# Tuning an antibody Fv against a bacterial sensor protein

The surface covered by this antibody was a patchwork of helix, strand and loop, with charged side chains lying beside hydrophobic ones. It belonged to a bacterial two-component hybrid sensor and regulator, possibly just one domain of that protein. Every structure and every effect on binding described here was predicted by computation, and none was measured.

Target sequence: MNRLFSEFDALARELGVEKIKTIGDAYMAVAGLPDPNPDAIAAIAKMALGMIDRLGRVNSHFGWPLQIRIGIHSGPVVAGIIGAHRFIYDVWGDTVNVASRLEAYSLPNRIHVSRDIARHLVGRFALEPRGSIDVKGKGKLETFFLSRI

Starting Fv: VH: DVQLQESGPSLVKPSQTLSLTCSVTGDGITRISVSWIRKFPGNRLEYMGFVYYDGVKYYNPSLKSRISITRDTSKNQYYLDLNSVTTEDTATYYCANNDGAYWGQGTLVTVSA VL: DIVLTQSPATLSVTPGNSVSLSCRASQSVVDFLHWYQQKSHESPRLLIKYTDILESGIPSRFSGSGSGTDFTLSINSVETEDFGMYFCQQVLKDPRTFGGGTKLEIK

Here is the predicted structure of the unmutated complex.
């Protein structure tokens, strides 16, 4: 796990994506803070594709059978610094919860995105409609799998 | 505001290469992405392809062996080359931004001997 | 390729009346469908994006609806400047494709 997350950290730095935290075997990253922009959404998509590539290389090198599920969503978040002695920058809110649901309902080595993400990326990346997921308090959301053209 | 304008020859002979230029002016144009669309006689529209500001390209498979879309970022110009044209390539050619909000005026290109 | 079938091919209307134009897709495009207007000797003009989002500067008498494979452009109280060609475009799958158009003409 630590070796894989180090590869993801390097990729995030390369693409200008901010790692927020790891939660057990989950990796959370964000782009577009404090302000969203179109380049941030493309950077997150490139990050997700690169993570699958890096996982493949790590698996081959060590003989590991690891797989990854990825969820991407955009929207407002709450950000802050947590801790009295070691400060940790973190984000939370409905956007994070939706991204987590997209990740959970994804498939191994697939990138699951919301409609808002799909609308920003269509034409530049390939998008396959997957259907709707239920999100508590928000109803059904149309979702897509993202891949390279 | 963004403005696009097509330029190039109005007449091309069969088997030659059709070359058009899209000139882009206005505010915020360093991140524009450009599409090429053509309209045939009889009102049929065909999406030909695009280039993003970072160089990512797409070509319609129906044209893939004949089409090239390139750019010169220092001149804010985008280029369409269509090789080995026939009379069936006679159309009005447009450049537009990728979301369709801004279009050039179009240029009629006739392919005839 | 996703085929878009527009109907009717020609629609004659008296100014002041309302009309609806149909676009049917050969497979679901979810809501990734745009509407354009093109008058004689002019470039296409984006009216509606993503099924029902009115483009800035477009009169509110234009509206869009539908999902999946069936889409409608509605014009409430047609004005004389509205006559011309109307095209739908799907933007979900490459190549992006256009419908064959509906001609809106004065009755």
């Amino acid at each position: 796990m630590n070796r894989l997350f180090s590869e993801f950290d390097a990729l995030a730095r390369e693409l200008g994506v901010e790692k927020i935290k790891t939660i057990g075997d989950a990796y959370m990253a964000v782009a577009g803070l404090p302000d969203p922009n179109p380049d941030a959404i493309a950077a997150i998509a490139k990050m997700a594709l690169g993570m699958i590539d890096r996982l493949g290389r790590v698996n081959s090198h060590f003989g590991w059978p690891l797989q990854i599920r990825i969820g991407i969503h955009s929207g407002p978040v709450v950000a802050g610094i947590i801790g009295a002695h070691r400060f940790i920058y973190d984000v939370w809110g409905d956007t994070v919860n939706v991204a987590s649901r997209l990740e959970a309902y994804s498939l191994p080595n697939r990138i699951h995105v919301s409609r808002d993400i799909a609308r920003h990326l269509v034409g530049r990346f390939a998008l396959e409609p997957r259907g709707s997921i239920d999100v508590k308090g928000k109803g059904k959301l149309e979702t897509f799998f993202l891949s390279r053209i | 505001d963004v403005q696009l304008q097509e330029s190039g020859p109005s007449l091309v002979k069969p088997s030659q290469t059709l070359s058009l230029t899209c000139s882009v002016t206005g505010d915020g144009i360093t991140r524009i992405s450009v599409s090429w669309i053509r309209k045939f006689p009889g009102n049929r529209l065909e999406y030909m392809g695009f280039v993003y500001y970072d160089g990512v390209k797409y070509y319609n498979p129906s044209l893939k062996s004949r089409i090239s879309i390139t750019r010169d970022t220092s001149k804010n110009q985008y280029y369409l080359d269509l090789n080995s044209v026939t009379t069936e390539d006679t159309a009005t050619y447009y450049c537009a931004n990728n979301d369709g909000a801004y279009w050039g005026q179009g240029t009629l290109v006739t392919v005839s001997a | 390729d996703i085929v878009l079938t527009q109907s009717p091919a020609t629609l004659s209307v008296t100014p002041g009346n309302s009309v609806s134009l149909s676009c049917r897709a050969s497979q679901s495009v979810v809501d990734f469908l745009h509407w354009y207007q093109q008058k004689s000797h002019e470039s296409p003009r984006l009216l509606i994006k993503y099924t029902d989002i009115l483009e800035s500067g477009i009169p509110s008498r234009f509206s869009g609806s539908g999902s999946g494979t069936d889409f409608t452009l509605s014009i409430n109280s047609v004005e004389t400047e509205d006559f011309g060609m109307y095209f739908c475009q799907q933007v979900l799958k490459d190549p992006r494709t256009f419908g064959g158009g509906t001609k809106l003409e004065i009755k």

Binder residues carry H: for the heavy chain or L: for the light chain, and target residues have no prefix. Numbering is sequential along each chain, with no antibody scheme applied. Each mutant was built on the running best and compared with it.

## CDR-H2 and the light-chain loops

The first mutant combined H:V56Q in CDR-H2 with L:K93Y in CDR-L3, and the modelled interaction got stronger. H:V56 had made no steady contact, whereas the glutamine lay against R124 and hydrogen-bonded to both its side chain and its backbone. An amide can donate and accept hydrogen bonds, which valine's side chain cannot.

L:K93 gave up a salt bridge with E128 for a tyrosine that only grazed L127 and P129, and the bridge between H:R31 and D39 also disappeared. The glutamine seemed the likelier source of the gain, but neither replacement was tested alone. Both were carried forward.

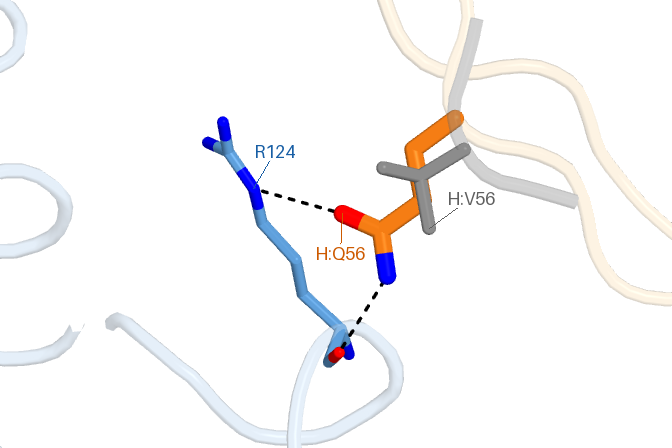
H:V56Q beside R124, with the old side chain in gray, the new one in orange and the target in blue. Only one of the repeated predictions is pictured each time, with dashes for its possible hydrogen bonds; the description keeps to bonds found in a majority of the models.

Pairing H:Y53R in CDR-H2 with L:Y93S made the Fv far less likely to bind, by the model. H:Y53 had rested on D39 and hydrogen-bonded to it, while L:Y93 had been marginal. Arginine might seem a natural partner for an aspartate, but it lacks the ring and brings positive charge toward R124. That explanation remained a guess, since the mutant could not be placed reliably and the serine may have contributed. The pair was dropped.

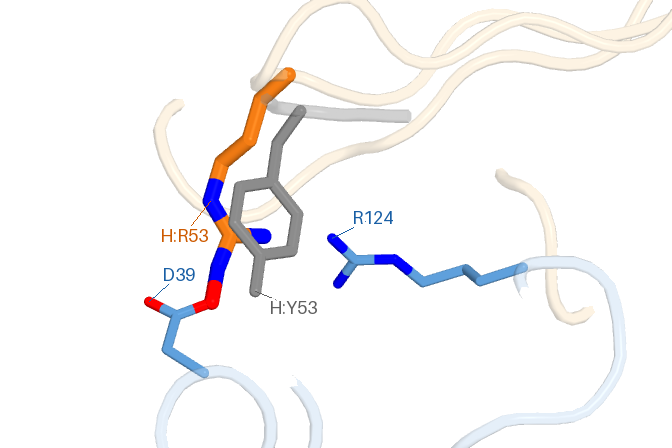
H:Y53R with target residues D39 and R124.

Next came L:V30I in CDR-L1 and L:Y50N in CDR-L2, which together ranked far lower and were discarded. L:V30 had sat against P129, E142 and F144, and L:Y50 had lain along R119 while hydrogen-bonding to its backbone. Isoleucine could have crowded the first site, or asparagine could have fallen short at the second. No dependable complex emerged to separate these possibilities.

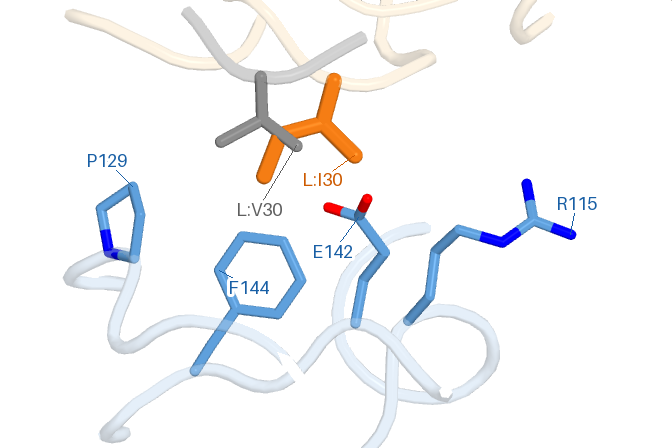
L:V30I among R115, P129, E142 and F144.

## The edges of the heavy-chain footprint

With H:I29L in CDR-H1 and H:K57H in CDR-H2, the ranking stayed about level. Neither position touched the target consistently before or afterward, so rearranging a hydrophobic side chain and removing a lysine's charge presumably had little to act on. The running best was retained.

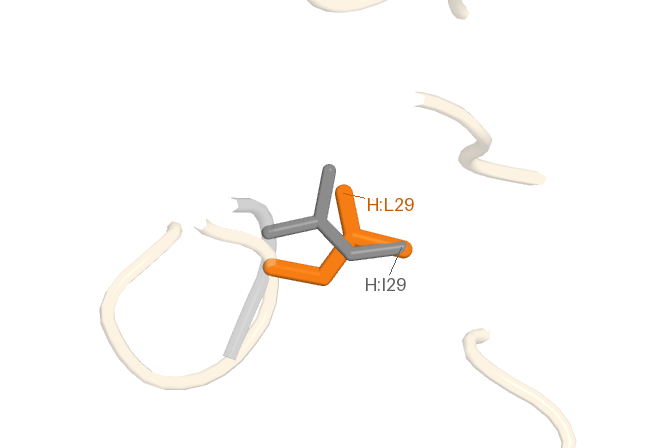
H:I29L, with no target residue near enough to be drawn.

H:Y58W, also in CDR-H2, was computed to be roughly neutral. The tyrosine had no lasting contact, and the larger indole only brushed I149 at the target's C terminus. So glancing a touch probably buried too little surface to matter, and the tyrosine stayed.

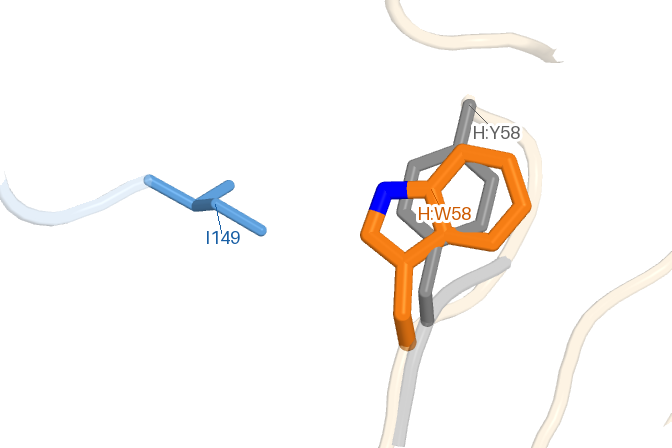
H:Y58W next to I149.

## Around R119 and R124

On its own, L:Y50S made the modelled interaction much weaker. Serine kept a hydroxyl but lost the ring that had covered R119, and it was probably too short to reach the same backbone partner. The mutant had no trustworthy binding geometry and was set aside. Its result suggested that losing this tyrosine could have been enough to explain the earlier drop with L:V30I and L:Y50N.

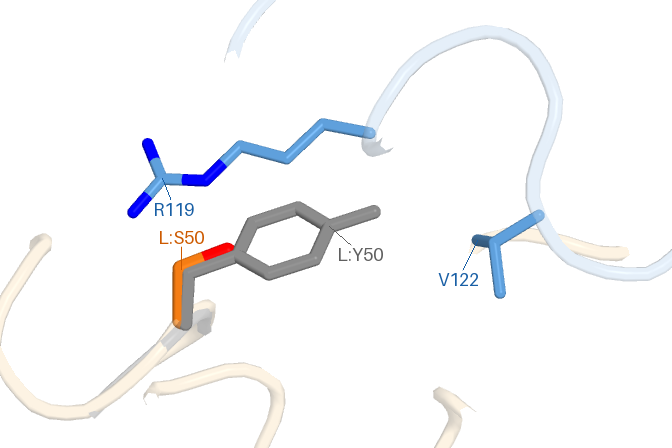
L:Y50S laid onto the earlier design's pose, with R119 and V122.

The single replacement H:D54Y in CDR-H2 was computed to be strongly unfavorable. The aspartate had formed salt bridges with K46 and R124, a natural role for a small carboxylate between basic side chains. Tyrosine removed that charge and added bulk, and either change could explain why the model no longer settled on a complex. H:D54 was kept.

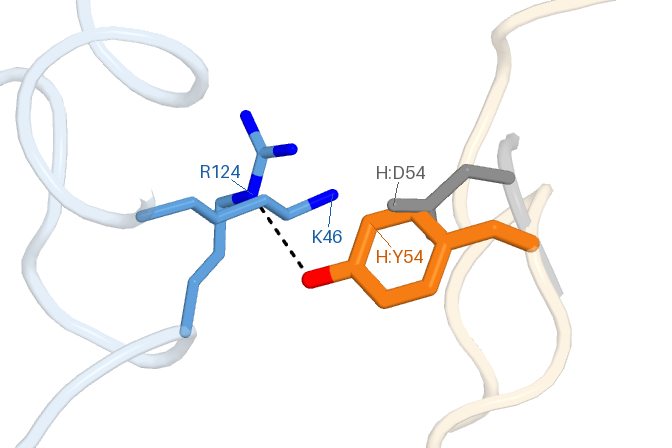
H:D54Y with K46 and R124.

L:F32I in CDR-L1 left the Fv about as likely to bind, by the model. Phenylalanine had spanned A118, R119, V122 and F144, while isoleucine held only the hydrophobic V122 and F144. Elsewhere, H:R31 recovered its bridge to D39, H:F50 met R124, and H:Y58 settled against I149. Those gains may have offset the smaller footprint, or V122 and F144 may have been the partners that mattered most. The replacement was not adopted.

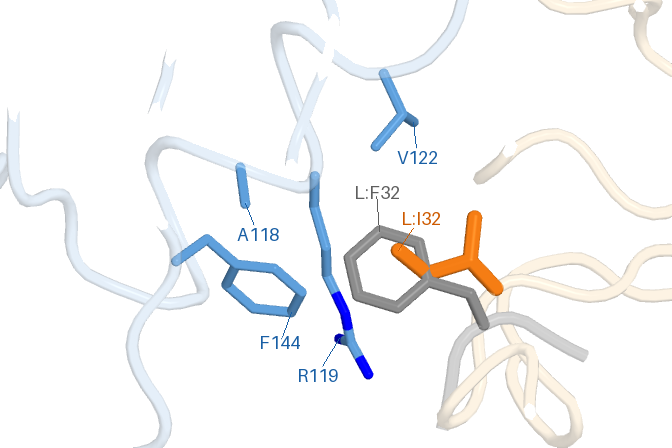
L:F32I facing A118, R119, V122 and F144.

## From G123 to D39

The mutant carrying L:D94N in CDR-L3 ranked higher. The aspartate had only skimmed G123 and I149, but asparagine made a hydrogen bond to the G123 backbone. The H:R31 bridge to D39 returned as well. Glycine leaves its backbone accessible, and an amide can donate a hydrogen bond where a carboxylate of nearly the same shape cannot, which offered a plausible reason for the gain. This mutant became the running best.

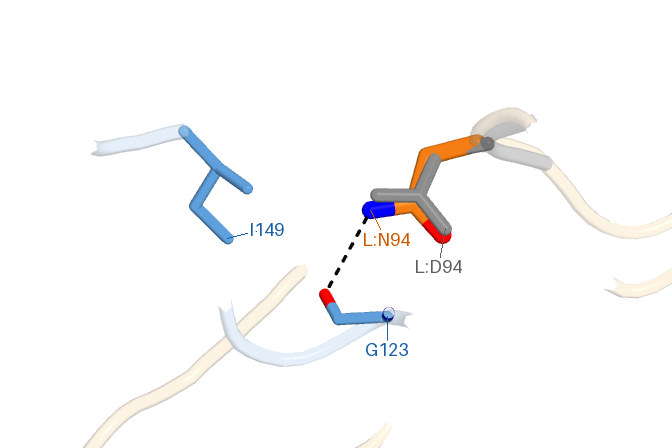
L:D94N near G123 and I149.

When H:Y53Q was combined with L:F32W, predicted binding weakened sharply. H:Y53 had been hydrogen-bonded to D39, and L:F32 had fitted against A118, R119, V122 and F144. Glutamine may not have reproduced the tyrosine's geometry, and tryptophan may have been too large for its site. With no credible placement to inspect, neither could be singled out, and both were abandoned.

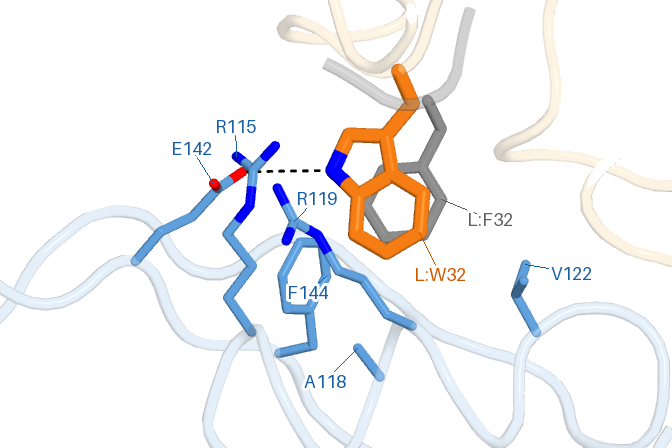
L:F32W surrounded by R115, A118, R119, V122, E142 and F144.

H:R31Y in CDR-H1, together with a second try of H:K57H, was computed to be favorable. The arginine had touched P38 and formed a salt bridge with D39, while the tyrosine lay across both residues. H:H57 made faint contact with I149, where the lysine had made none that lasted.

Aromatic rings often sit well on proline, and the lost bridge had come and gone between mutants, so it may have been worth little. The earlier neutral result for H:K57H with H:I29L pointed toward the tyrosine, though without isolating it. Both replacements joined the running best.

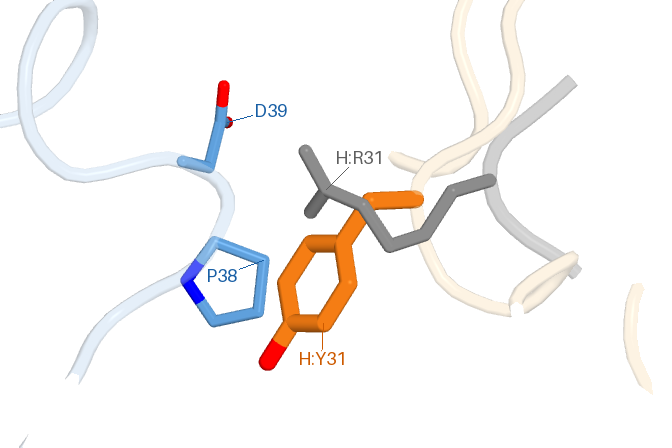
H:R31Y alongside P38 and D39.

## The R119 helix and the outlying loops

A mutant with L:Y50Q and, in CDR-L3, L:L92M ranked lower. Glutamine preserved the packing and backbone hydrogen bond at R119 and also bonded to its side chain. Methionine extended the leucine's contact with P129 to L127 and F144. H:F50 reached I149, while L:V30 lost P129.

The contacts looked richer overall and did not explain the decline. Giving up a rigid ring and a branched leucine for flexible chains may have carried a cost. Neither replacement was kept.

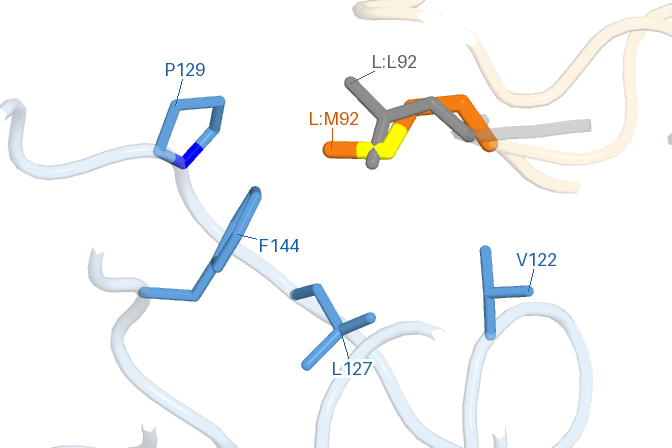
L:L92M with V122, L127, P129 and F144.

The combination of H:Y52Q in CDR-H2 and L:Y50H was less likely to bind, by the model. Histidine still lay against R119 but lacked the tyrosine's backbone hydrogen bond. H:Q52 kept the old contact with R124 and added a hydrogen bond, yet H:D54 lost its bridge to that arginine and H:Q56 lost its packing and side-chain bond there. The new glutamine may have competed with its neighbors for R124, although either replacement could have caused the drop. The running best stood.

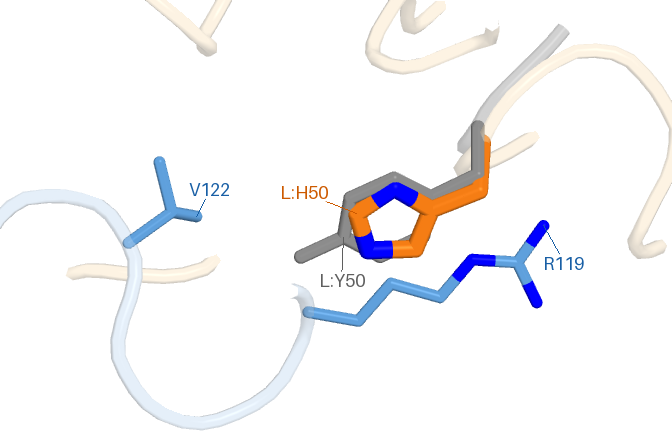
L:Y50H beside R119 and V122.

H:A101D in CDR-H3 left the modelled interaction essentially unchanged. Neither alanine nor aspartate engaged the target steadily, so the added charge apparently sat too far from the basic residues to help. It was not carried forward.

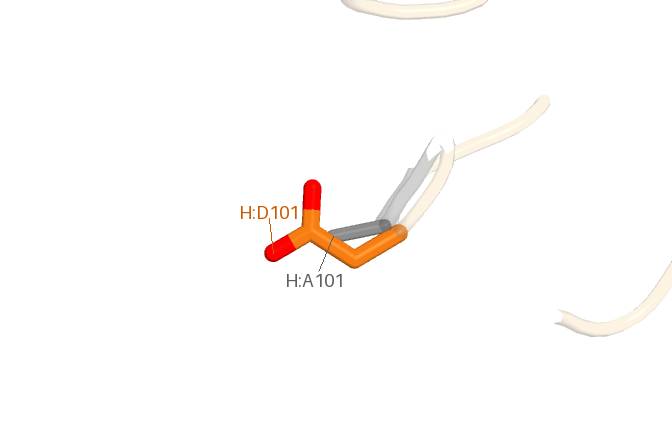
H:A101D, with no target residue within drawing range.

## What this surface wants from a binder

The best design overall carried H:R31Y, H:V56Q, H:K57H, L:K93Y and L:D94N. It ranked far higher than the starting Fv, with moderate confidence in its predicted interface.

Final Fv: VH: DVQLQESGPSLVKPSQTLSLTCSVTGDGITYISVSWIRKFPGNRLEYMGFVYYDGQHYYNPSLKSRISITRDTSKNQYYLDLNSVTTEDTATYYCANNDGAYWGQGTLVTVSA VL: DIVLTQSPATLSVTPGNSVSLSCRASQSVVDFLHWYQQKSHESPRLLIKYTDILESGIPSRFSGSGSGTDFTLSINSVETEDFGMYFCQQVLYNPRTFGGGTKLEIK

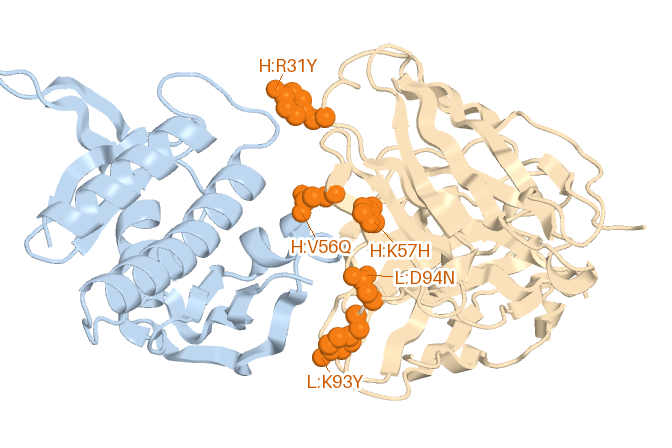
The whole final complex, with the target in pale blue, the binder in pale orange and the side chains that differ from the start as orange spheres.

On the heavy chain, the predictions favored a small acid at H:54 for K46 and R124, with H:Y52 and H:Q56 also holding R124. They favored tyrosines at H:31 and H:53 over the P38 and D39 loop. The support for those three aromatic positions and for the glutamine came only from paired replacements.

On the light chain, they favored tyrosine at L:50 against R119 and a neutral amide at L:94 for the G123 backbone, where H:F50 also rested. L:D31 paired with R115 and R119 in the final model but was never varied. L:V30, L:F32 and L:L92 covered the hydrophobic patch of V122, P129 and F144, and L:32 tolerated isoleucine as well as phenylalanine.

The clearest things to avoid, by the model, were shrinking L:Y50 to serine and trading H:D54 for a bulky neutral ring. Every mutant that removed L:Y50 or H:Y53 ranked lower, so both are best left in place. Changes at H:29, H:58 and H:101 offered little, and extra contacts alone did not guarantee stronger predicted binding.